# Side-chain swaps in a nanobody designed against a luciferase-like monooxygenase

Target, a luciferase-like monooxygenase from Rhodococcus: MVVSADAVVADDDATARELASTYGHWTHSIRSGHGAIPYPDPETTPPLTDEERALVDDRIVTQFVGAPSSVAERLDTLRRVTDADELVVTSVTHGHEDRLRSYELLAREWGLARVRAA

Starting nanobody, numbered sequentially like the target: QVQLVESGGGLVQPGGSLRLSCAASGFTFINYLMNWYRQVPGQGLEWVTSIVLKVLLLYADSVKGRFTVSRDNPKSTVSLQMNSLKPEDTGVYYCMASDLLYYNIYHWGQGTQVTVSS

The predicted pose of the binder on its target:
Amino acid sequence: MVVSADAVVADDDATARELASTYGHWTHSIRSGHGAIPYPDPETTPPLTDEERALVDDRIVTQFVGAPSSVAERLDTLRRVTDADELVVTSVTHGHEDRLRSYELLAREWGLARVRAA
Amino acid sequence: QVQLVESGGGLVQPGGSLRLSCAASGFTFINYLMNWYRQVPGQGLEWVTSIVLKVLLLYADSVKGRFTVSRDNPKSTVSLQMNSLKPEDTGVYYCMASDLLYYNIYHWGQGTQVTVSS
């Protein structure tokens, strides 16, 4: 069984939350039928209106956002609860380097914990 | 003595499929993050996908849904199934192994050419 998850990983929880703060705007663009916009810059993007948030809150609250150990632990819980054989994790951020770092941090944290346990 | 040997590249029409393979030797395969990168003409080296152990799968946005990475730990191989190929997927595909346990050691293969053209 393959399970998908959306995640943003940074050095600490606060940084990760900032990077993830425009995920709702991006999801809203997809669901509104106008096609996906480029992932918005957290520094220049105003908060969602209450109406906009209601349309995408299900995606916002299910995103895995945080420091590496926290996100890896929550993803492992998802794996166990769903009995998944594979997790496909996607990270979307405004900056390409932040996206690559999110993947790097998660991969390193996941690999070290699982190799040591094995 | 570390070796990564890619195979399976070739010429394919747009919409076609290819399966790349990377045979690894000379290191403890299960302790490594396995990656695919590509060198696209006129662009730098681009990350394509990573697989951490056998469970955590990460994909670049440009290939998600079309490419599937997998690994066979007993055979020390990693594979990349590429479907719905596009001309912009043309490039040299490299397997890369990253050690997460002891060192930031990276091992690269020699690459395999993928050409997508009509």
């Amino acid at each position: 069984m393959v399970v998908s998850a959306d995640a943003v990983v940074a050095d600490d929880d606060a940084t990760a939350r900032e990077l993830a703060s425009t995920y709702g705007h991006w999801t809203h663009s997809i669901r509104s039928g106008h096609g996906a916009i480029p992932y918005p810059d957290p520094e220049t993007t105003p908060p969602l209106t209450d109406e906009e948030r209601a349309l995408v809150d299900d995606r916002i609250v299910t995103q895995f956002v945080g420091a590496p150990s926290s996100v890896a632990e929550r993803l492992d819980t998802l794996r166990r609860v769903t009995d998944a054989d594979e997790l496909v994790v996607t990270s979307v951020t405004h900056g390409h380097e932040d996206r690559l770092r999110s993947y790097e941090l998660l991969a390193r944290e996941w690999g070290l914990a699982r190799v040591r346990a094995a | 003595q570390v070796q990564l040997v890619e195979s399976g590249g070739g010429l394919v029409q747009p919409g076609g499929s290819l399966r790349l393979s990377c045979a690894a030797s000379g290191f403890t395969f299960i302790n490594y993050l396995m990656n695919w990168y590509r060198q696209v003409p006129g662009q730098g080296l681009e990350w394509v996908t990573s697989i951490v152990l056998k469970v955590l799968l990460l994909y670049a946005d440009s290939v998600k849904g079309r490419f599937t990475v997998s690994r066979d730990n007993p055979k020390s191989t990693v594979s990349l199934q590429m479907n719905s190929l596009k001309p912009e997927d043309t490039g040299v595909y490299y397997c890369m192994a990253s050690d997460l346990l002891y060192y930031n050691i990276y091992h690269w293969g020699q690459g395999t050419q993928v050409t997508v053209s009509s």

All structures and binding effects described here come from computational prediction, not from experiment.

## V52W and L57I

If V52W and L57I were made, binding would probably be compromised. In the parent sequence, both sit in CDR2: V52 packs against target A107 and W110, while L57 touches target E86 and V88 and makes backbone hydrogen bonds with L87 and V89. The variant has no reliable pose. Tryptophan may crowd the target helix, but the swaps cannot be separated.

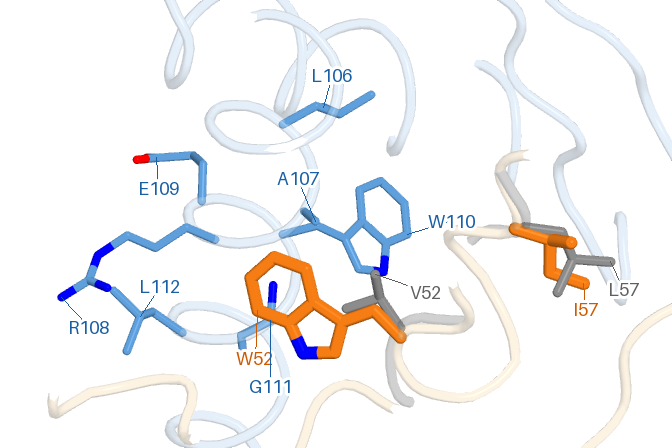
V52W and L57I overlaid on the parent pose near target A107 and W110, with old side chains gray, new ones orange and target residues blue. In every panel, a dashed line is a polar contact in that particular model; the discussion ignores those that don't recur across predictions.

## N31F and K54R

For N31F with K54R, predicted binding is lower. N31 in CDR1 only grazes target V115, and K54 in CDR2 scarcely reaches target D85 and E86. Such marginal contacts do not explain why the variant cannot be placed with confidence.

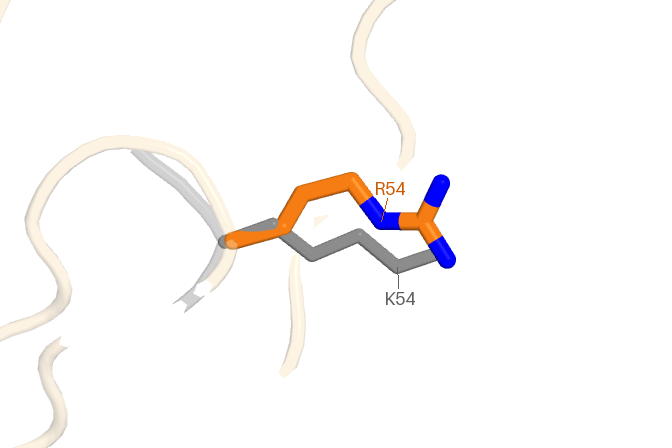
K54R, with no target residue near enough to draw.

## V52E and L100I

Introduced together, V52E and L100I are a predicted setback, leaving the pose uncertain. Glutamate brings a charge to the nonpolar contact with target A107 and W110, which may be costly. Isoleucine also reshapes the CDR3 residue resting on target G111, so either could be responsible.

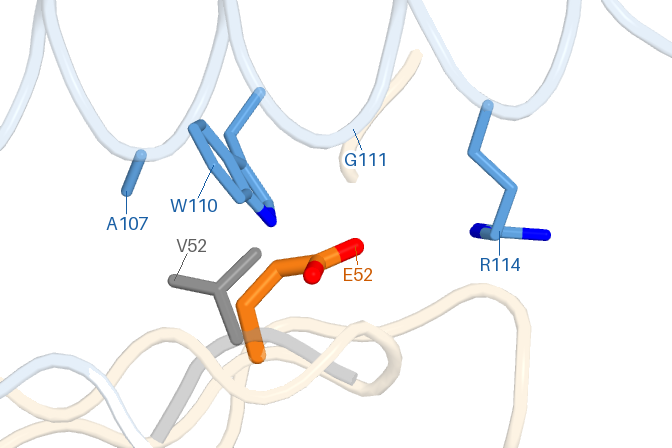
V52E beside target A107 and W110.

## L53V and L56V

Put simply, L53V and L56V should make the nanobody stick less tightly. In CDR2, L53 lies against target R114, and L56 nestles among target V89, L106 and W110. No dependable pose emerges, perhaps because the shorter valines leave one or both contacts unfilled.

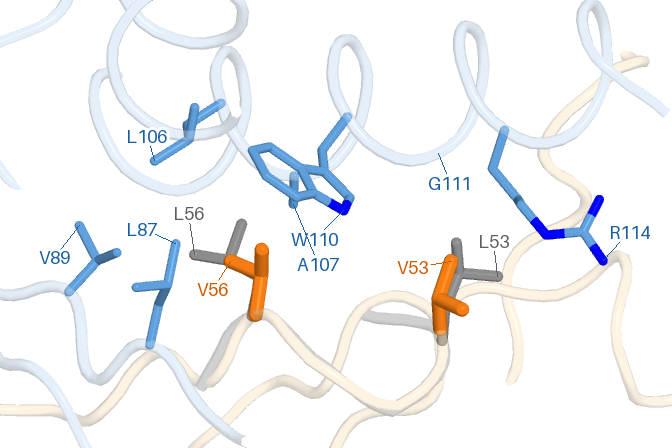
L53V and L56V near target V89, L106, W110 and R114.

## L57K

L57K is expected to raise affinity. Lysine gives up leucine's packing on target V88 but keeps both backbone hydrogen bonds and forms a salt bridge with target E86, which binder V55 now touches too. Matching this acidic neighbor probably explains the gain, and K57 enters the parent sequence.

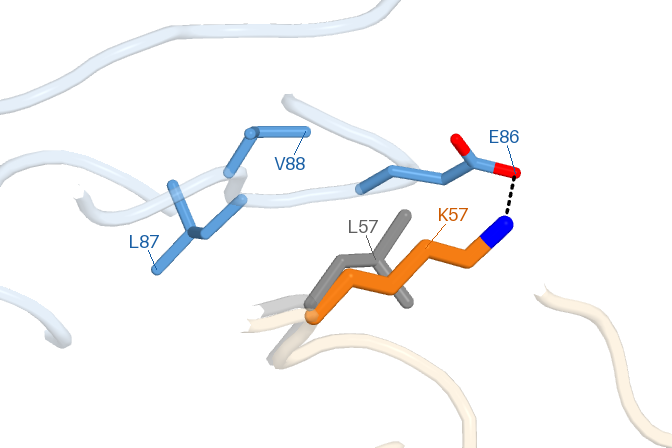
L57K alongside target E86, L87 and V88.

## N31F

If N31F were made alone, binding would probably be weakened. Phenylalanine packs on target V115, which asparagine only brushed, so the contacts do not account for the loss. An added hydrophobic contact is evidently no guarantee of a better prediction.

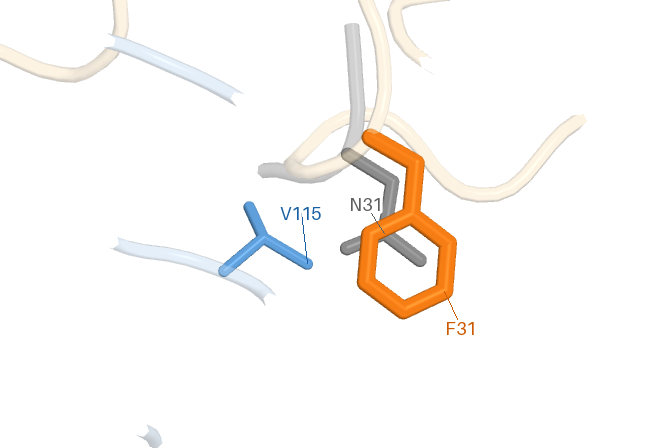
N31F next to target V115.

## L56G and Y103R

For L56G with Y103R, modelled binding is much lower, and no pose is convincing. Glycine removes the side chain that fits among target V89, L106 and W110. In CDR3, arginine replaces a tyrosine packed on target R108, potentially bringing like charges together. Either could be damaging.

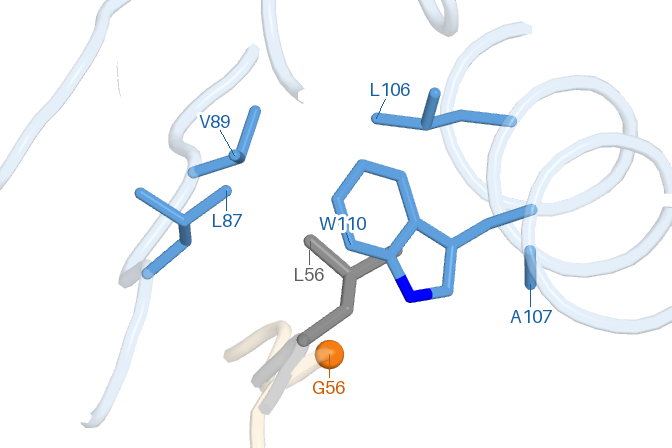
L56G overlaid on the parent pose near target V89, L106 and W110.

## V52R

Introduced alone, V52R is a major predicted setback, with no trustworthy pose. A long, charged side chain replaces the valine against target A107 and W110. Together with the tryptophan and glutamate variants, this suggests a snug site suited to a small nonpolar residue.

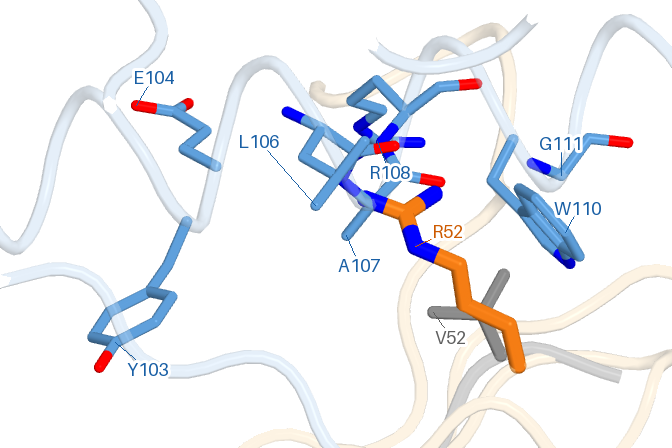
V52R overlaid on the parent pose near target A107 and W110.

## K57N and L101P

K57N and L101P should make the nanobody stick far less tightly. Asparagine cannot form the salt bridge to target E86, while proline replaces a leucine touching target V115 and restricts the CDR3 backbone. The pose becomes uncertain, and each swap's share is unknown.

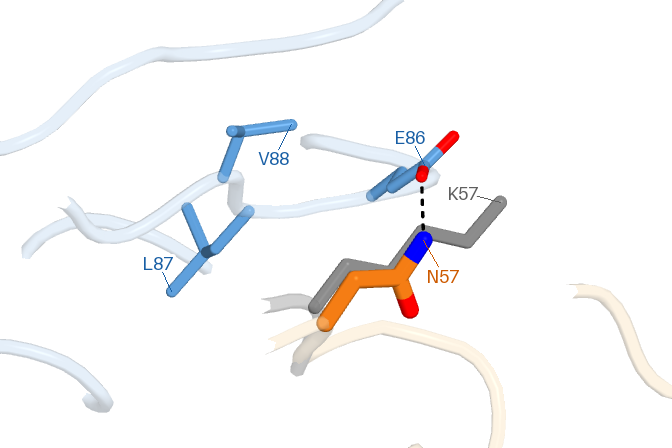
K57N alongside target E86, L87 and V88.

## L53P and L100W

L53P and L100W are expected to lower affinity sharply. The leucines contact target R114 and G111, respectively, and the variant finds no credible placement. Proline may distort CDR2, or tryptophan may be too bulky against the target helix.

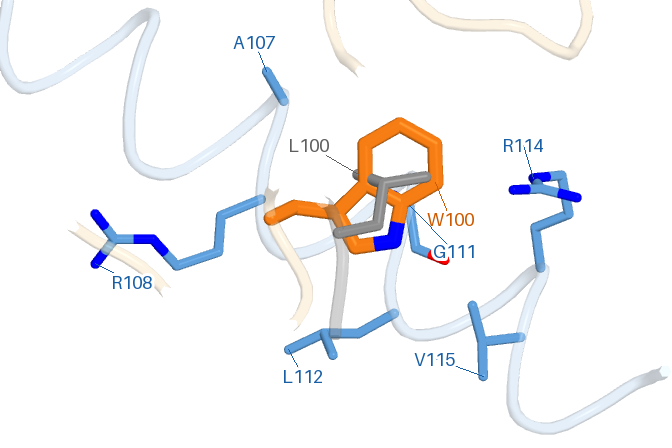
L100W near target G111, L112 and V115.

## L56F

If L56F were made, binding would probably be severely compromised. Phenylalanine keeps the position hydrophobic, yet no reliable pose results. Since the valine and glycine variants also fare poorly, the space among target V89, L106 and W110 seems to select for leucine's size and shape.

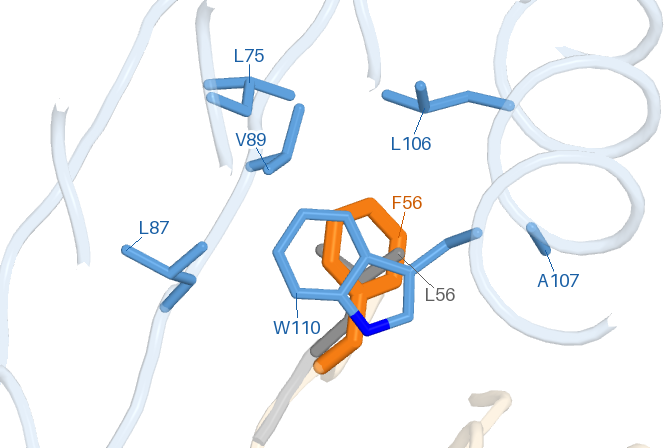
L56F among target L87, V89, L106 and W110.

## L100Y and Y103P

For L100Y with Y103P, predicted binding is higher. Binder Y100 keeps the contact with target G111, reaches V115 and makes a backbone hydrogen bond to R108, while binder D99 loses its own. Binder P103 still packs on target R108, and binder L101 gains target L112. Broader coverage of the helix or a stiffer CDR3 may help, and both swaps are carried forward.

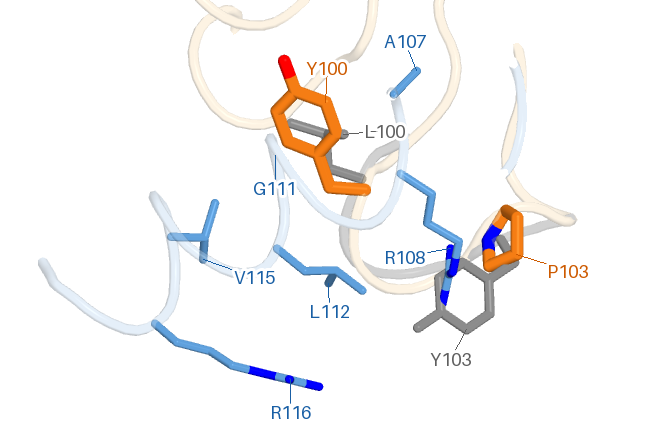
L100Y and Y103P near target R108, G111, L112 and V115.

## V55D and L58F

Introduced together in CDR2, V55D and L58F are a predicted improvement. Aspartate sheds valine's packing on target R79, E86 and L87 but retains the backbone bond to L87 and the W110 contact. It adds a hydrogen bond to W110 and a salt bridge with R114.

F58 extends leucine's contacts with target V89 and Y103 to L106 and A107. Elsewhere, binder L56 gains target L87, and binder Y100 gains target L112. Charge pairing and fuller packing may both contribute, and the pair joins the parent sequence.

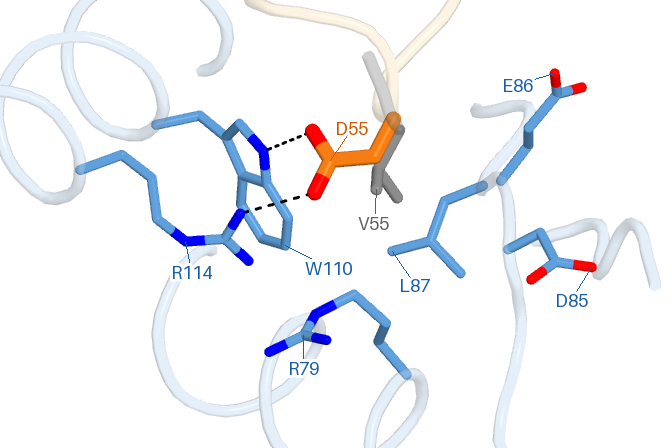
V55D near target L87, W110 and R114.

## F58M

Put simply, F58M should leave the nanobody sticking about as before. Methionine loses target V89 but still covers target Y103, L106 and A107, and binder D99 regains its backbone bond to target R108. An aromatic ring therefore seems dispensable here, though the parent sequence keeps F58.

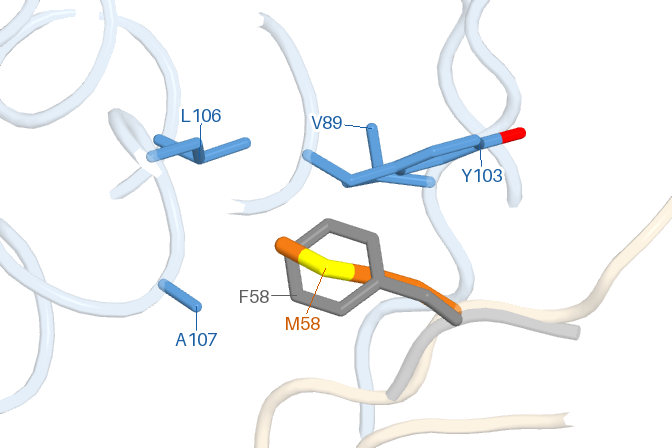
F58M beside target V89, Y103, L106 and A107.

## L56K

L56K is expected to lower affinity greatly, and its pose is unresolved. Leucine is surrounded by target L87, V89, L106 and W110. Unlike position 57, where lysine pairs with an acid, this site would probably bury the charge without a partner.

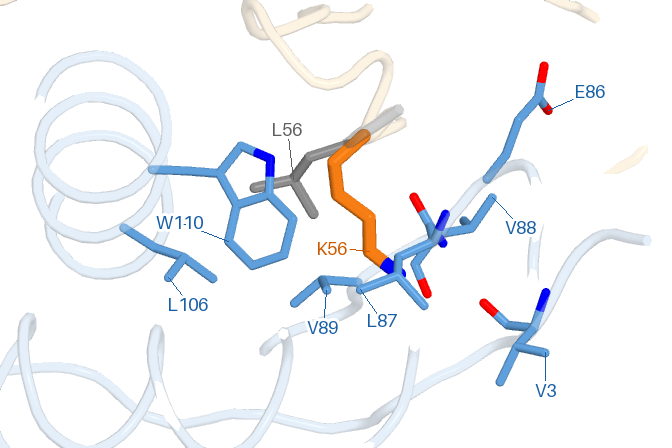
L56K overlaid on the parent pose near target L87, V89, L106 and W110.

## I30F and Y100W

If I30F and Y100W were made, binding would probably be badly compromised. I30 in CDR1 hardly meets target V115, whereas binder Y100 covers target G111, L112 and V115. Neither variant carrying W100 has a dependable pose, hinting that the double ring fits poorly, but each includes a second swap.

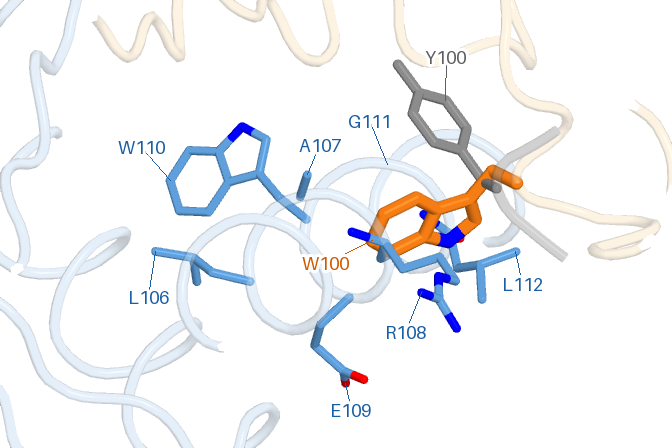
Y100W overlaid on the parent pose near target R108, G111 and L112.

## L33Y and D99S

For L33Y with D99S, computed binding is higher. Y33 in CDR1 packs on target A107, as leucine did. S99 in CDR3 makes a backbone hydrogen bond to target R108, where the parent's aspartate has no stable contact. Serine may help position the loop, although D99 makes that bond in some earlier designs, so the explanation is tentative. Both swaps are kept.

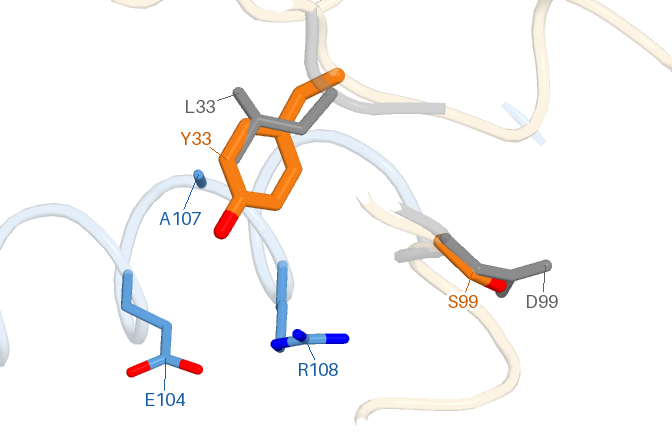
L33Y and D99S near target E104, A107 and R108.

## What the target wants from a binder

The best design combines L33Y, V55D, L57K, L58F, D99S, L100Y and Y103P. It has a confidently modelled interface and is predicted to bind far better than the starting nanobody.

Final sequence: QVQLVESGGGLVQPGGSLRLSCAASGFTFINYYMNWYRQVPGQGLEWVTSIVLKDLKFYADSVKGRFTVSRDNPKSTVSLQMNSLKPEDTGVYYCMASSYLYPNIYHWGQGTQVTVSS

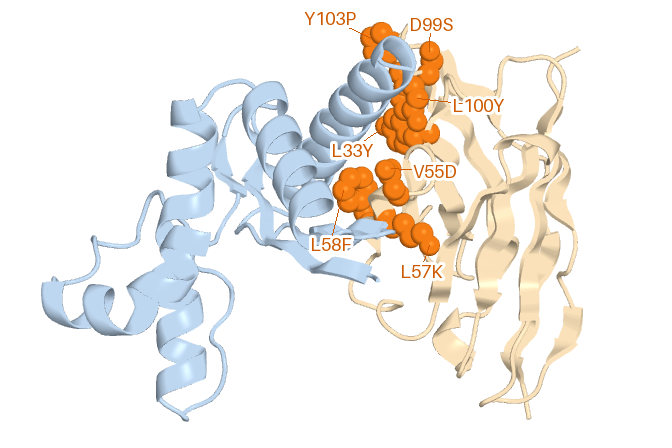
The final complex, with the target pale blue, the binder pale orange and the changed side chains as orange spheres.

The predictions favor an interface centered on CDR2, with the backbone at binder positions 55 and 57 bonded to the target strand at L87 and V89. They favor a compact valine at 52, leucine at 56 against target V89, L106 and W110, and a large hydrophobic residue, phenylalanine or methionine, at 58. Charges suit positions with a partner: lysine at 57 for target E86 and, on evidence from a paired swap, aspartate at 55 for target R114.

Around this core, binder Y33, S99, Y100 and P103 cover the target helix from A107 to V115, each supported only as part of a pair. The unedited framework adds W47 against target L100 and Y103, D61 with target R99, and K64 with target T90.

The predictions argue against bulk or charge at binder position 52, against shrinking, enlarging or charging L56, and against phenylalanine at 31. Less certainly, they also disfavor tryptophan at 100 and proline at 53 or 101.